Design review of a minibinder against a Burkholderiaceae response regulator

The target is a response regulator from Burkholderiaceae, or possibly one domain of it.

Target sequence: MDKRSHDMRTERCEIWNSRTAALAGPRRVLIVHSESSVGESFALLLAMRGFEAVQVGDARRALQMAARWRPQVLFVDTLIGDTRDHALARQLREALAQDGSEVDAALLVALAADARRDPRDVLYEAGYDGFCRRPCPVWWIYDVLKCFYTP

Starting binder: MKLKKKYTVKELIKLLSKAIKRLAKAFKKLIKTGDSKLKKKVRKYIKEIIELADLLEKSPDPKDPDEKLTKEELIQYGRSVVKELWEYLDDEDD

Predicted starting complex, target first:
């Protein structure tokens, strides 16, 4: 049985752990991307749609923002830092977990490389709620945010 | 702006990245201050990004797969930003 050919849609974009915003409040979106001009473009598009979006370029700053700014949705470039074991996803979950009332609502989305470097199952086990293969379509990003913020 | 005809992919990525950052800064200032003089600067950067994205799209793909992803992302997001900002500016003046 060739499960990979039957699961061709797993190479695209998918959310496997649906979440919704727990309470009304600022719509804070963190974009973690090593190329700042890409991340800033992403953040600008979201800002025009009414989101409070911030781009950071490294794992240390991403963890600081998770702990202090408390984003509700995080888009994380899997090439950030040393990403072989996807430790950043676990660390982000831990930083967000410091107050249990907010942790259950945060959505963590991988901006992934190809399937050989970032297999779906590895992203799932790392703690992401979903992924999109880069370049991530802008309209998918909007759909993810719409689903999260409009329960 | 007039661009020379022979740019490498790395040069185009750098130029497009810089133009996008300048556009974002100018637009953020425009929204914060309401200074209509910044509209001309924003339109100038929009035109520059369109031209650079077209040149980059016509360039050969880099051998490095990460650089190829960067090229694709800059083109896609640069064009999306330009489209939305141009429409925003037209709603106010035109």
């Amino acid at each position: 049985m060739d499960k990979r050919s039957h699961d061709m849609r797993t190479e695209r974009c998918e959310i496997w752990n649906s979440r919704t915003a727990a309470l009304a409040g600022p719509r804070r979106v963190l974009i973690v991307h090593s190329e700042s001009s890409v991340g800033e473009s992403f953040a600008l598009l979201l800002a025009m749609r009414g989101f409070e979006a911030v781009q950071v370029g490294d794992a240390r700053r991403a963890l600081q923002m998770a702990a202090r700014w408390r984003p509700q949705v995080l888009f994380v470039d899997t090439l950030i830092g040393d990403t072989r074991d996807h430790a950043l996803a676990r660390q982000l979950r831990e930083a967000l977990a410091q107050d249990g009332s907010e942790v259950d609502a945060a959505l963590l989305v991988a901006l992934a490389a190809d399937a050989r470097r970032d297999p779906r199952d590895v992203l799932y086990e790392a703690g992401y709620d979903g992924f999109c293969r880069r370049p991530c379509p802008v309209w998918w990003i909007y759909d993810v945010l719409k689903c999260f913020y409009t329960p | 702006m007039k661009l020379k005809k022979k740019y490498t992919v790395k040069e185009l990525i750098k130029l497009l990245s810089k133009a996008i950052k300048r556009l974002a800064k100018a637009f953020k200032k425009l929204i914060k201050t309401g200074d209509s003089k910044l509209k001309k600067k924003v339109r100038k950067y929009i035109k520059e990004i369109i031209e650079l994205a077209d040149l980059l799209e016509k360039s050969p793909d880099p051998k490095d797969p990460d650089e190829k992803l960067t090229k694709e992302e800059l083109i896609q997001y640069g064009r999306s930003v330009v489209k939305e900002l141009w429409e925003y500016l037209d709603d106010e003046d035109d």

All structures and effects on binding described here are computed, not measured.

1. The first round changes T to N at position 70 of the binder, where the helix 3 threonine rests against target E35. This is predicted to be damaging, so the starting binder remains the reference, the best design so far and the base for the next round. N70 keeps that contact and adds a hydrogen bond to target R134, while binder E84 leaves target L45. These shifts do not clearly explain the decline.

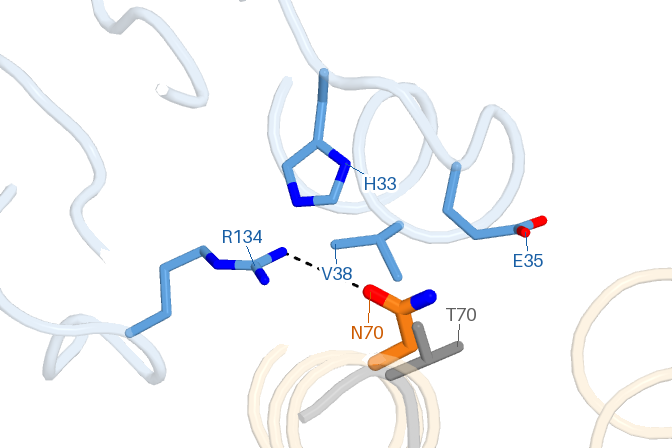
T to N at position 70, with the old side chain gray, the new one orange, and target H33, E35, V38 and R134 blue. Throughout, dashed lines are the polar contacts of just the one model drawn; some don't hold up in repeat predictions, and the text doesn't count them.

2. This round combines I to Y at position 20, F to I at position 27 and E to Q at position 73. In helix 1, I20 grazes target S37 and S41, and F27 meets target L44. In helix 3, E73 hydrogen-bonds to target H33 and forms a salt bridge with target R134. The set is predicted to be severely damaging. Y20 lies against S41, I27 has no lasting contact, and Q73 loses both polar links despite bonding to the target's C136 backbone. The missing charge probably contributes.

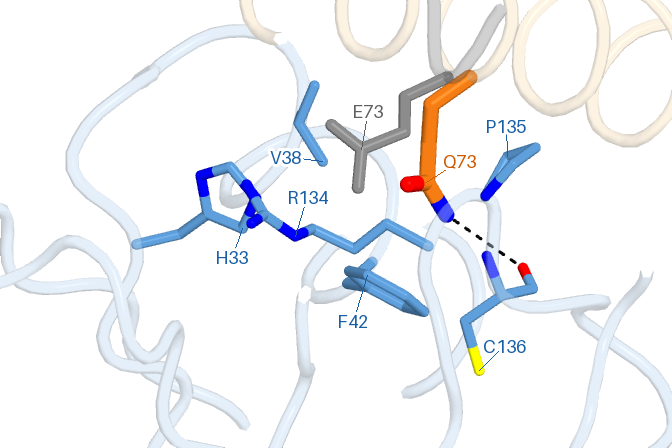
E to Q at position 73, with target H33, R134 and C136.

3. Next come A to H at position 24, D to H at position 66 and E to K at position 72. A24 brushes target L44, D66 touches target L79 and pairs with target R117, and E72 contacts target P135. Together they are predicted to be damaging. H24 hydrogen-bonds to target E40, but H66 loses the salt bridge, K72 hardly reaches P135, and binder F27 leaves L44. No single cause stands out.

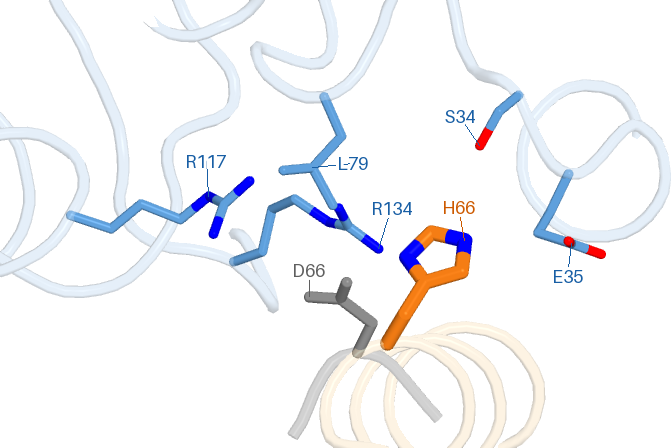
D to H at position 66, near target L79, R117 and R134.

4. The changes are K to L at position 21, E to K at position 84 and L to Q at position 85. K21 contacts target S36 and S37, E84 pairs with target R49 and hydrogen-bonds to target Y142, and L85 meets target M48. The predicted effect is strongly damaging. L21 shifts to target E40, while K84 and Q85 touch only M48. Reversing a charge beside arginine and making a hydrophobic contact polar are both plausible costs.

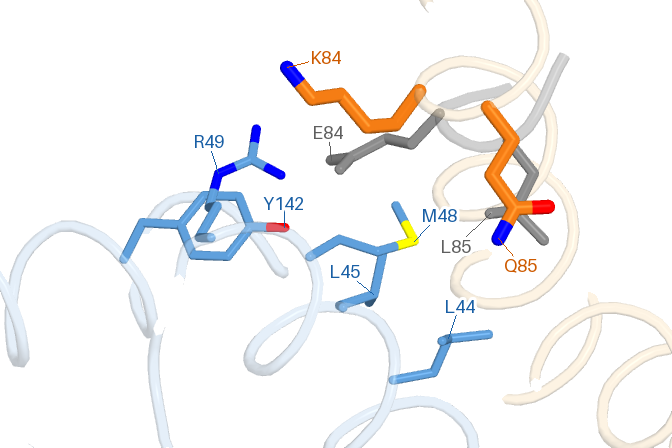
E to K at position 84 and L to Q at position 85, with target M48, R49 and Y142.

5. Helix 3 receives E to L at position 73, Q to L at position 76 and E to L at position 84. The glutamates pair with target R134 and R49, and Q76 hydrogen-bonds to the target's C136 backbone. This combination is predicted to be very damaging. L73 still contacts target V38 and P135, but the other leucines only skim the surface. Hydrophobic bulk apparently cannot replace the lost polar bonds.

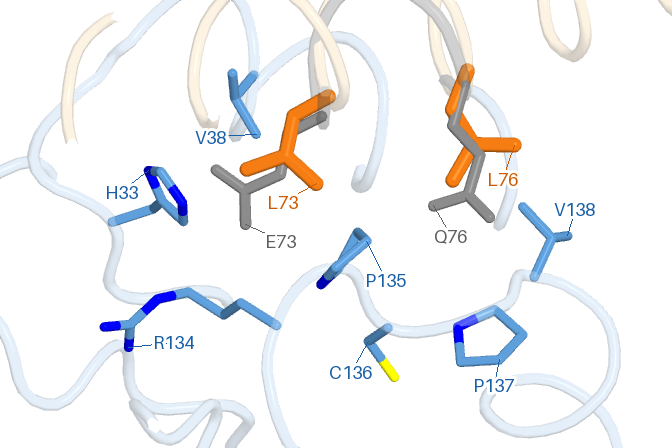
E to L at position 73 and Q to L at position 76, with target H33, R134 and C136.

6. I to L at position 20 accompanies E to N at position 73 and E to I at position 84. I20 lightly touches target S37 and S41, while the glutamates hold their salt bridges. The result is predicted to be heavily damaging. L20 stays marginal, N73 keeps only target P135, and I84 sits against target L45 and M48. Losing both charge pairs is the likely reason.

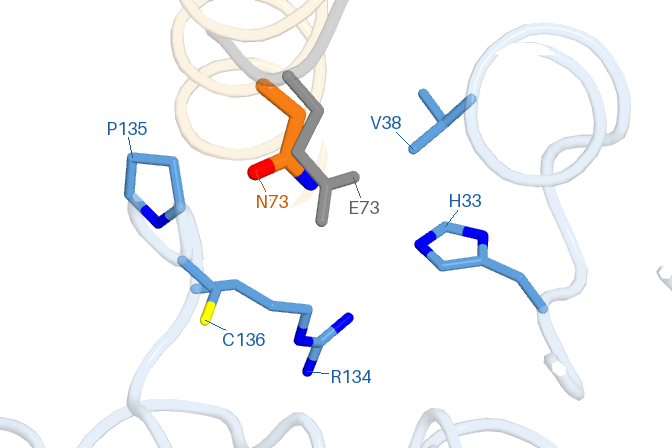
E to N at position 73, beside target H33, R134 and P135.

7. This round makes K to R at position 21, E to S at position 72 and E to K at position 73. The old side chains engage target S36, P135 and R134, respectively, among other partners. The changes are predicted to be severely damaging. No reliable bound arrangement emerges, so new contacts cannot be assigned. Repulsion between K73 and R134 is one possible cause.

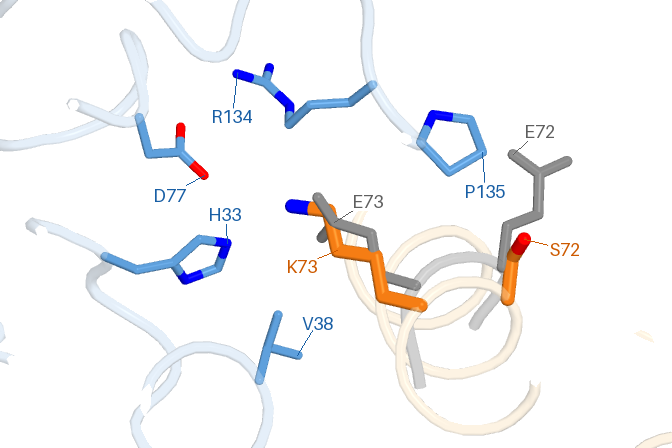
E to K at position 73 and E to S at position 72, with target H33, R134 and P135.

8. K to N at position 21 joins E to Q at position 73 and L to I at position 74. K21 bonds to target S36, E73 to target H33 and R134, and L74 covers target S37 and V38. The prediction is that this is damaging. N21 bonds to S36 and the S37 backbone, but Q73 loses its polar partners, I74 makes little contact, and binder Q76 releases target C136. A looser hold by helix 3 may outweigh the added bond.

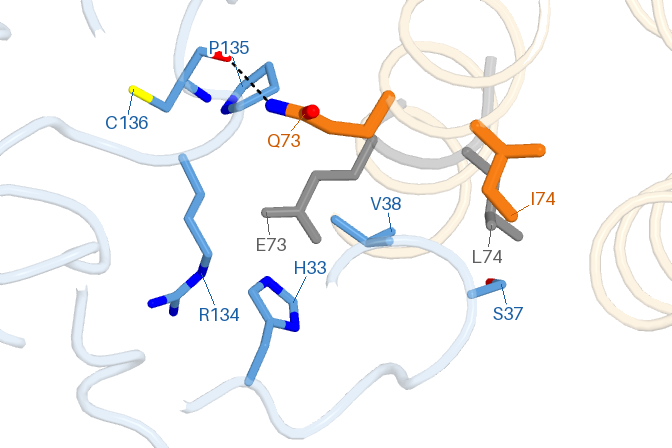
E to Q at position 73 and L to I at position 74, with target H33, S37, V38 and R134.

9. The sole change is E to V at position 48, a helix 2 site with no persistent target contact. It is predicted to be tolerated, with essentially no effect, and is not kept. V48 also stays clear of the target, which probably explains the indifference.

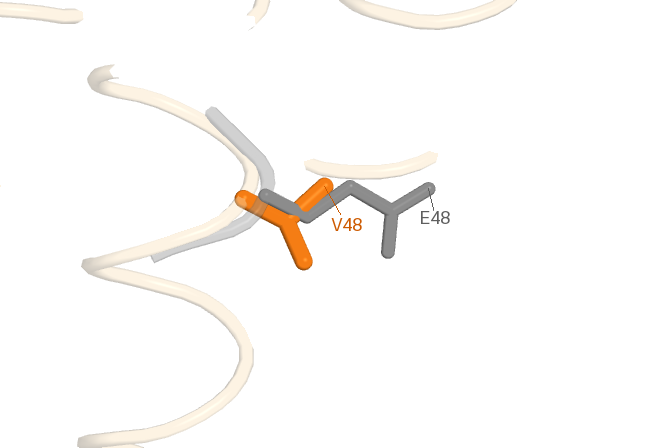
E to V at position 48, with no target residue close enough to show.

10. E to R at position 73 alone replaces the binder's partner for target H33 and R134. This is predicted to be strongly damaging. The variant has no dependable placement on the target. With nothing else changed, the loss traces to this position, probably because a long, positive side chain now faces another arginine.

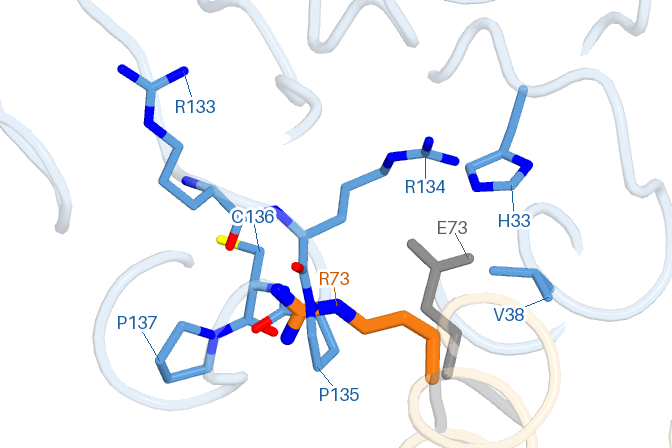
E to R at position 73, overlaid on the reference pose, with target H33, R133 and R134.

11. Q to N at position 76 shortens the amide that bonds to the target's C136 backbone. The shortening is predicted to be damaging. N76 makes the same bond, so the contacts leave the result unexplained, although glutamine's extra reach may allow better geometry.

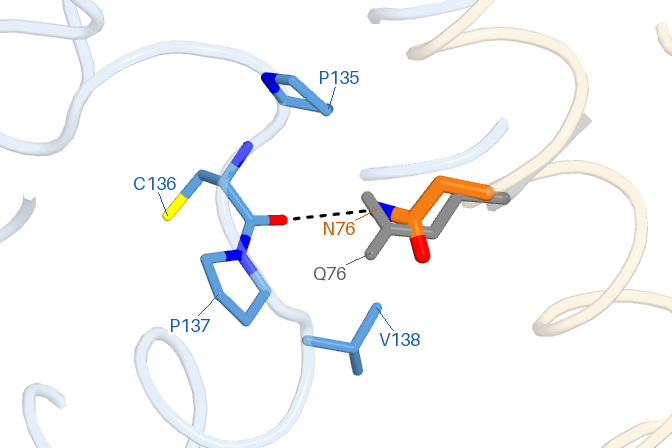
Q to N at position 76, alongside target P135, C136, P137 and V138.

12. The round brings D to E at position 66, L to Y at position 74 and L to A at position 85. D66 engages target L79 and R117, L74 target S37 and V38, and L85 target M48. Their joint effect is predicted to be very damaging. E66 and Y74 retain those partners, but A85 loses M48 and binder F27 leaves target L44. Reduced hydrophobic cover or an awkwardly large tyrosine could be responsible.

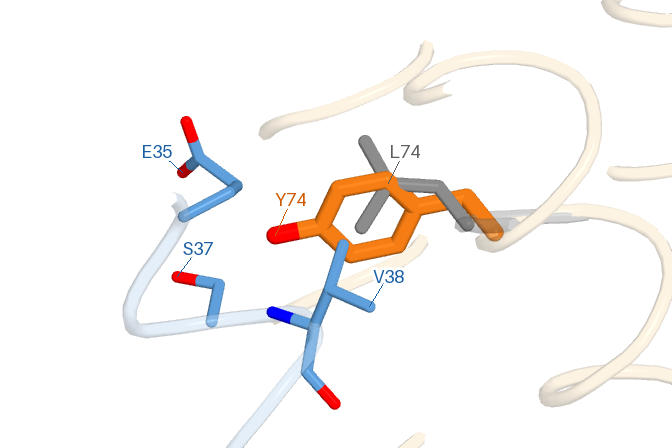
L to Y at position 74, with target E35, S37 and V38.

13. E to D at position 72 comes with L to M at position 74 and E to K at position 84. E72 touches target P135, L74 target S37 and V38, and E84 bonds to target R49 and Y142. This set is predicted to be damaging. D72 and M74 preserve their contacts, whereas K84 loses both bonds and puts positive charge near R49, making it the likeliest contributor.

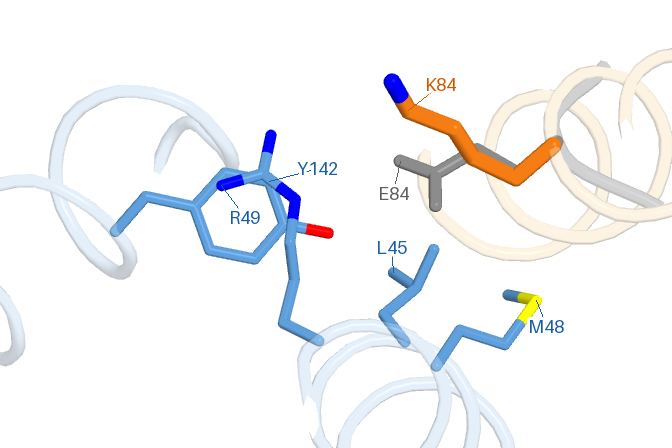
E to K at position 84, among target L45, M48, R49 and Y142.

14. E to F at position 73 puts an aromatic ring where glutamate bonds to target H33 and R134 and lies against target V38 and P135. The predicted outcome is severely damaging. The complex is too uncertain to read contacts from. Despite its nonpolar neighbours, this site seems to need a carboxylate more than a large hydrophobic group.

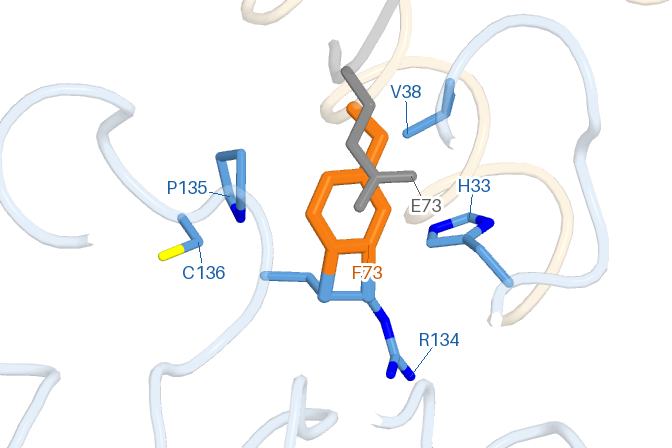
E to F at position 73, with target H33, V38, R134 and P135.

15. The changes are S to G at position 17, D to Q at position 66 and L to F at position 85. S17 in helix 1 hydrogen-bonds to target S37, D66 pairs with target R117, and L85 touches target M48. The combination is predicted to be advantageous and becomes the reference. G17 only brushes S37, Q66 trades the salt bridge for a hydrogen bond to target R134, and F85 spans target L44 and M48. Binder L23 and A24 also settle onto L44, and binder Q76 bonds to the target's V138 backbone, while binder K21 leaves target S36 and S37. Fuller burial of the hydrophobic patch may explain the gain, but no change can be credited alone.

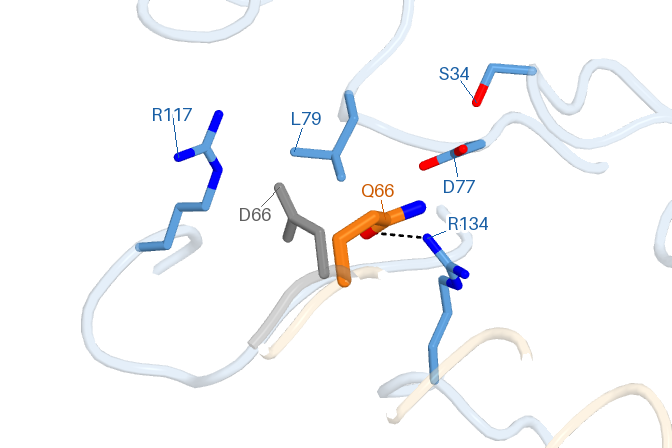
D to Q at position 66, with target L79, R117 and R134.

16. On the new reference, E to V at position 48 again alters a helix 2 residue that lacks a stable target partner. It is predicted to be tolerated, about level with the reference, which stays unchanged. The valine finds no partner either, consistent with a site outside the interface.

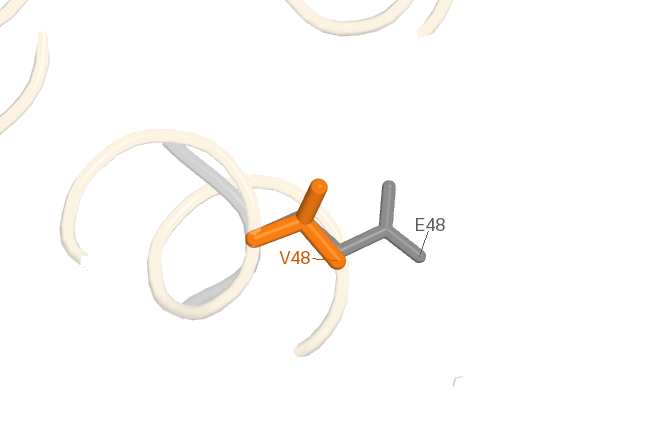
E to V at position 48, with no target residue near enough to draw.

17. I to V at position 13 trims a helix 1 residue that has a backbone hydrogen bond with target S37. This is predicted to be advantageous and is carried into the reference. V13 keeps the bond and gains contact with target E35, while binder I20 reaches target E40. The smaller side chain may let helix 1 sit more snugly.

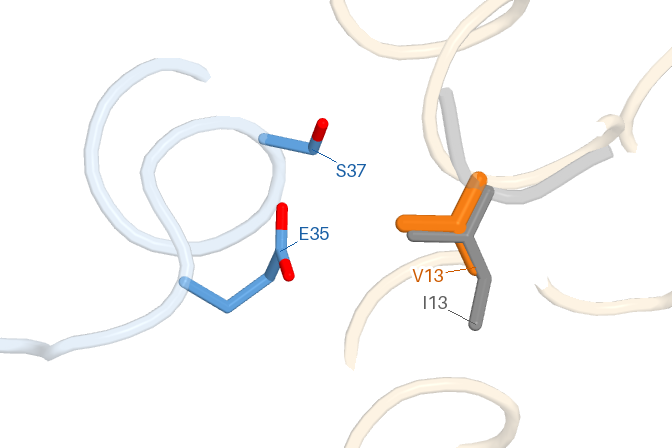
I to V at position 13, beside target E35 and S37.

18. This round combines A to V at position 24, L to H at position 69 and T to V at position 70. The old residues touch target L44, R134 and E35, respectively. The set is predicted to be heavily damaging and is dropped. Each replacement keeps its partner, yet binder V13 loses target E35 and S37, and binder I20 loses target E40. Helix 1 may be displaced, perhaps by the extra bulk at position 24.

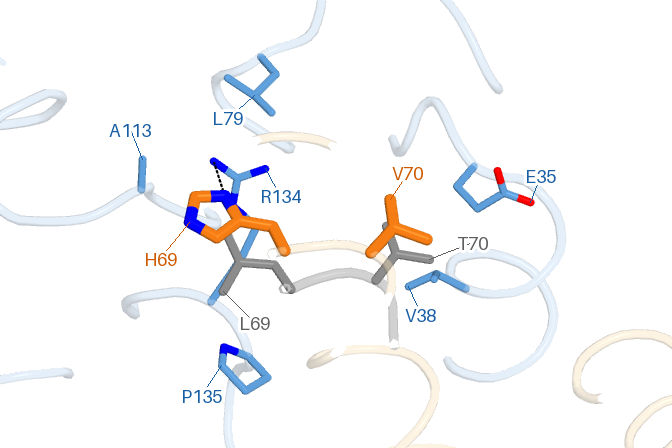
L to H at position 69 and T to V at position 70, with target E35 and R134.

The best design overall is the reference from round 17, predicted to bind better than the start. It carries I to V at position 13, S to G at position 17, D to Q at position 66 and L to F at position 85.

Final binder: MKLKKKYTVKELVKLLGKAIKRLAKAFKKLIKTGDSKLKKKVRKYIKEIIELADLLEKSPDPKDPQEKLTKEELIQYGRSVVKEFWEYLDDEDD

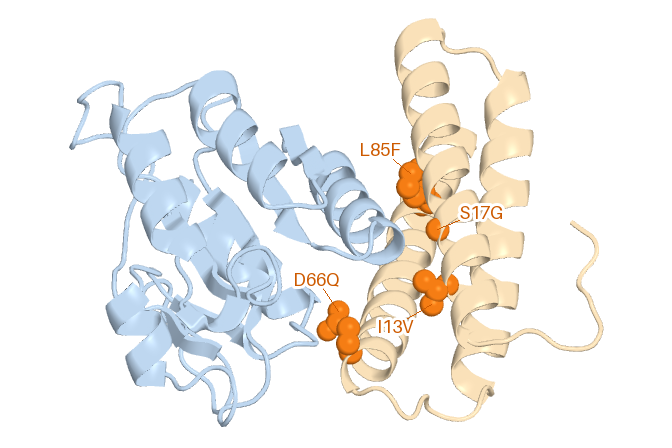
The final complex, with the target pale blue, the binder pale orange and side chains that differ from the start as orange spheres.

The predictions favor a binder whose helix 3 carries the interface, with polar anchors flanking a hydrophobic middle. The clearest preference is glutamate at position 73, facing target H33 and R134. Glutamine suits position 76, against the target backbone at C136 and V138. Glutamate also appears preferred at position 84, facing target R49 and Y142, though that evidence comes only from combined changes. Between the anchors, binder L74, Y77 and V81 cover target V38, F42, L44 and L45, with positions 77 and 81 untested.

At the edges, the predictions favor valine at position 13 and, as a group, G17, Q66 and F85 on the binder, with nonpolar side chains over target L44 and M48. They argue against removing or reversing the charge at binder positions 73 and 84, shortening Q76, or placing asparagine at position 70. Larger residues at position 24 and replacements for L74 also deserve caution, since they appear only in combinations predicted to be damaging.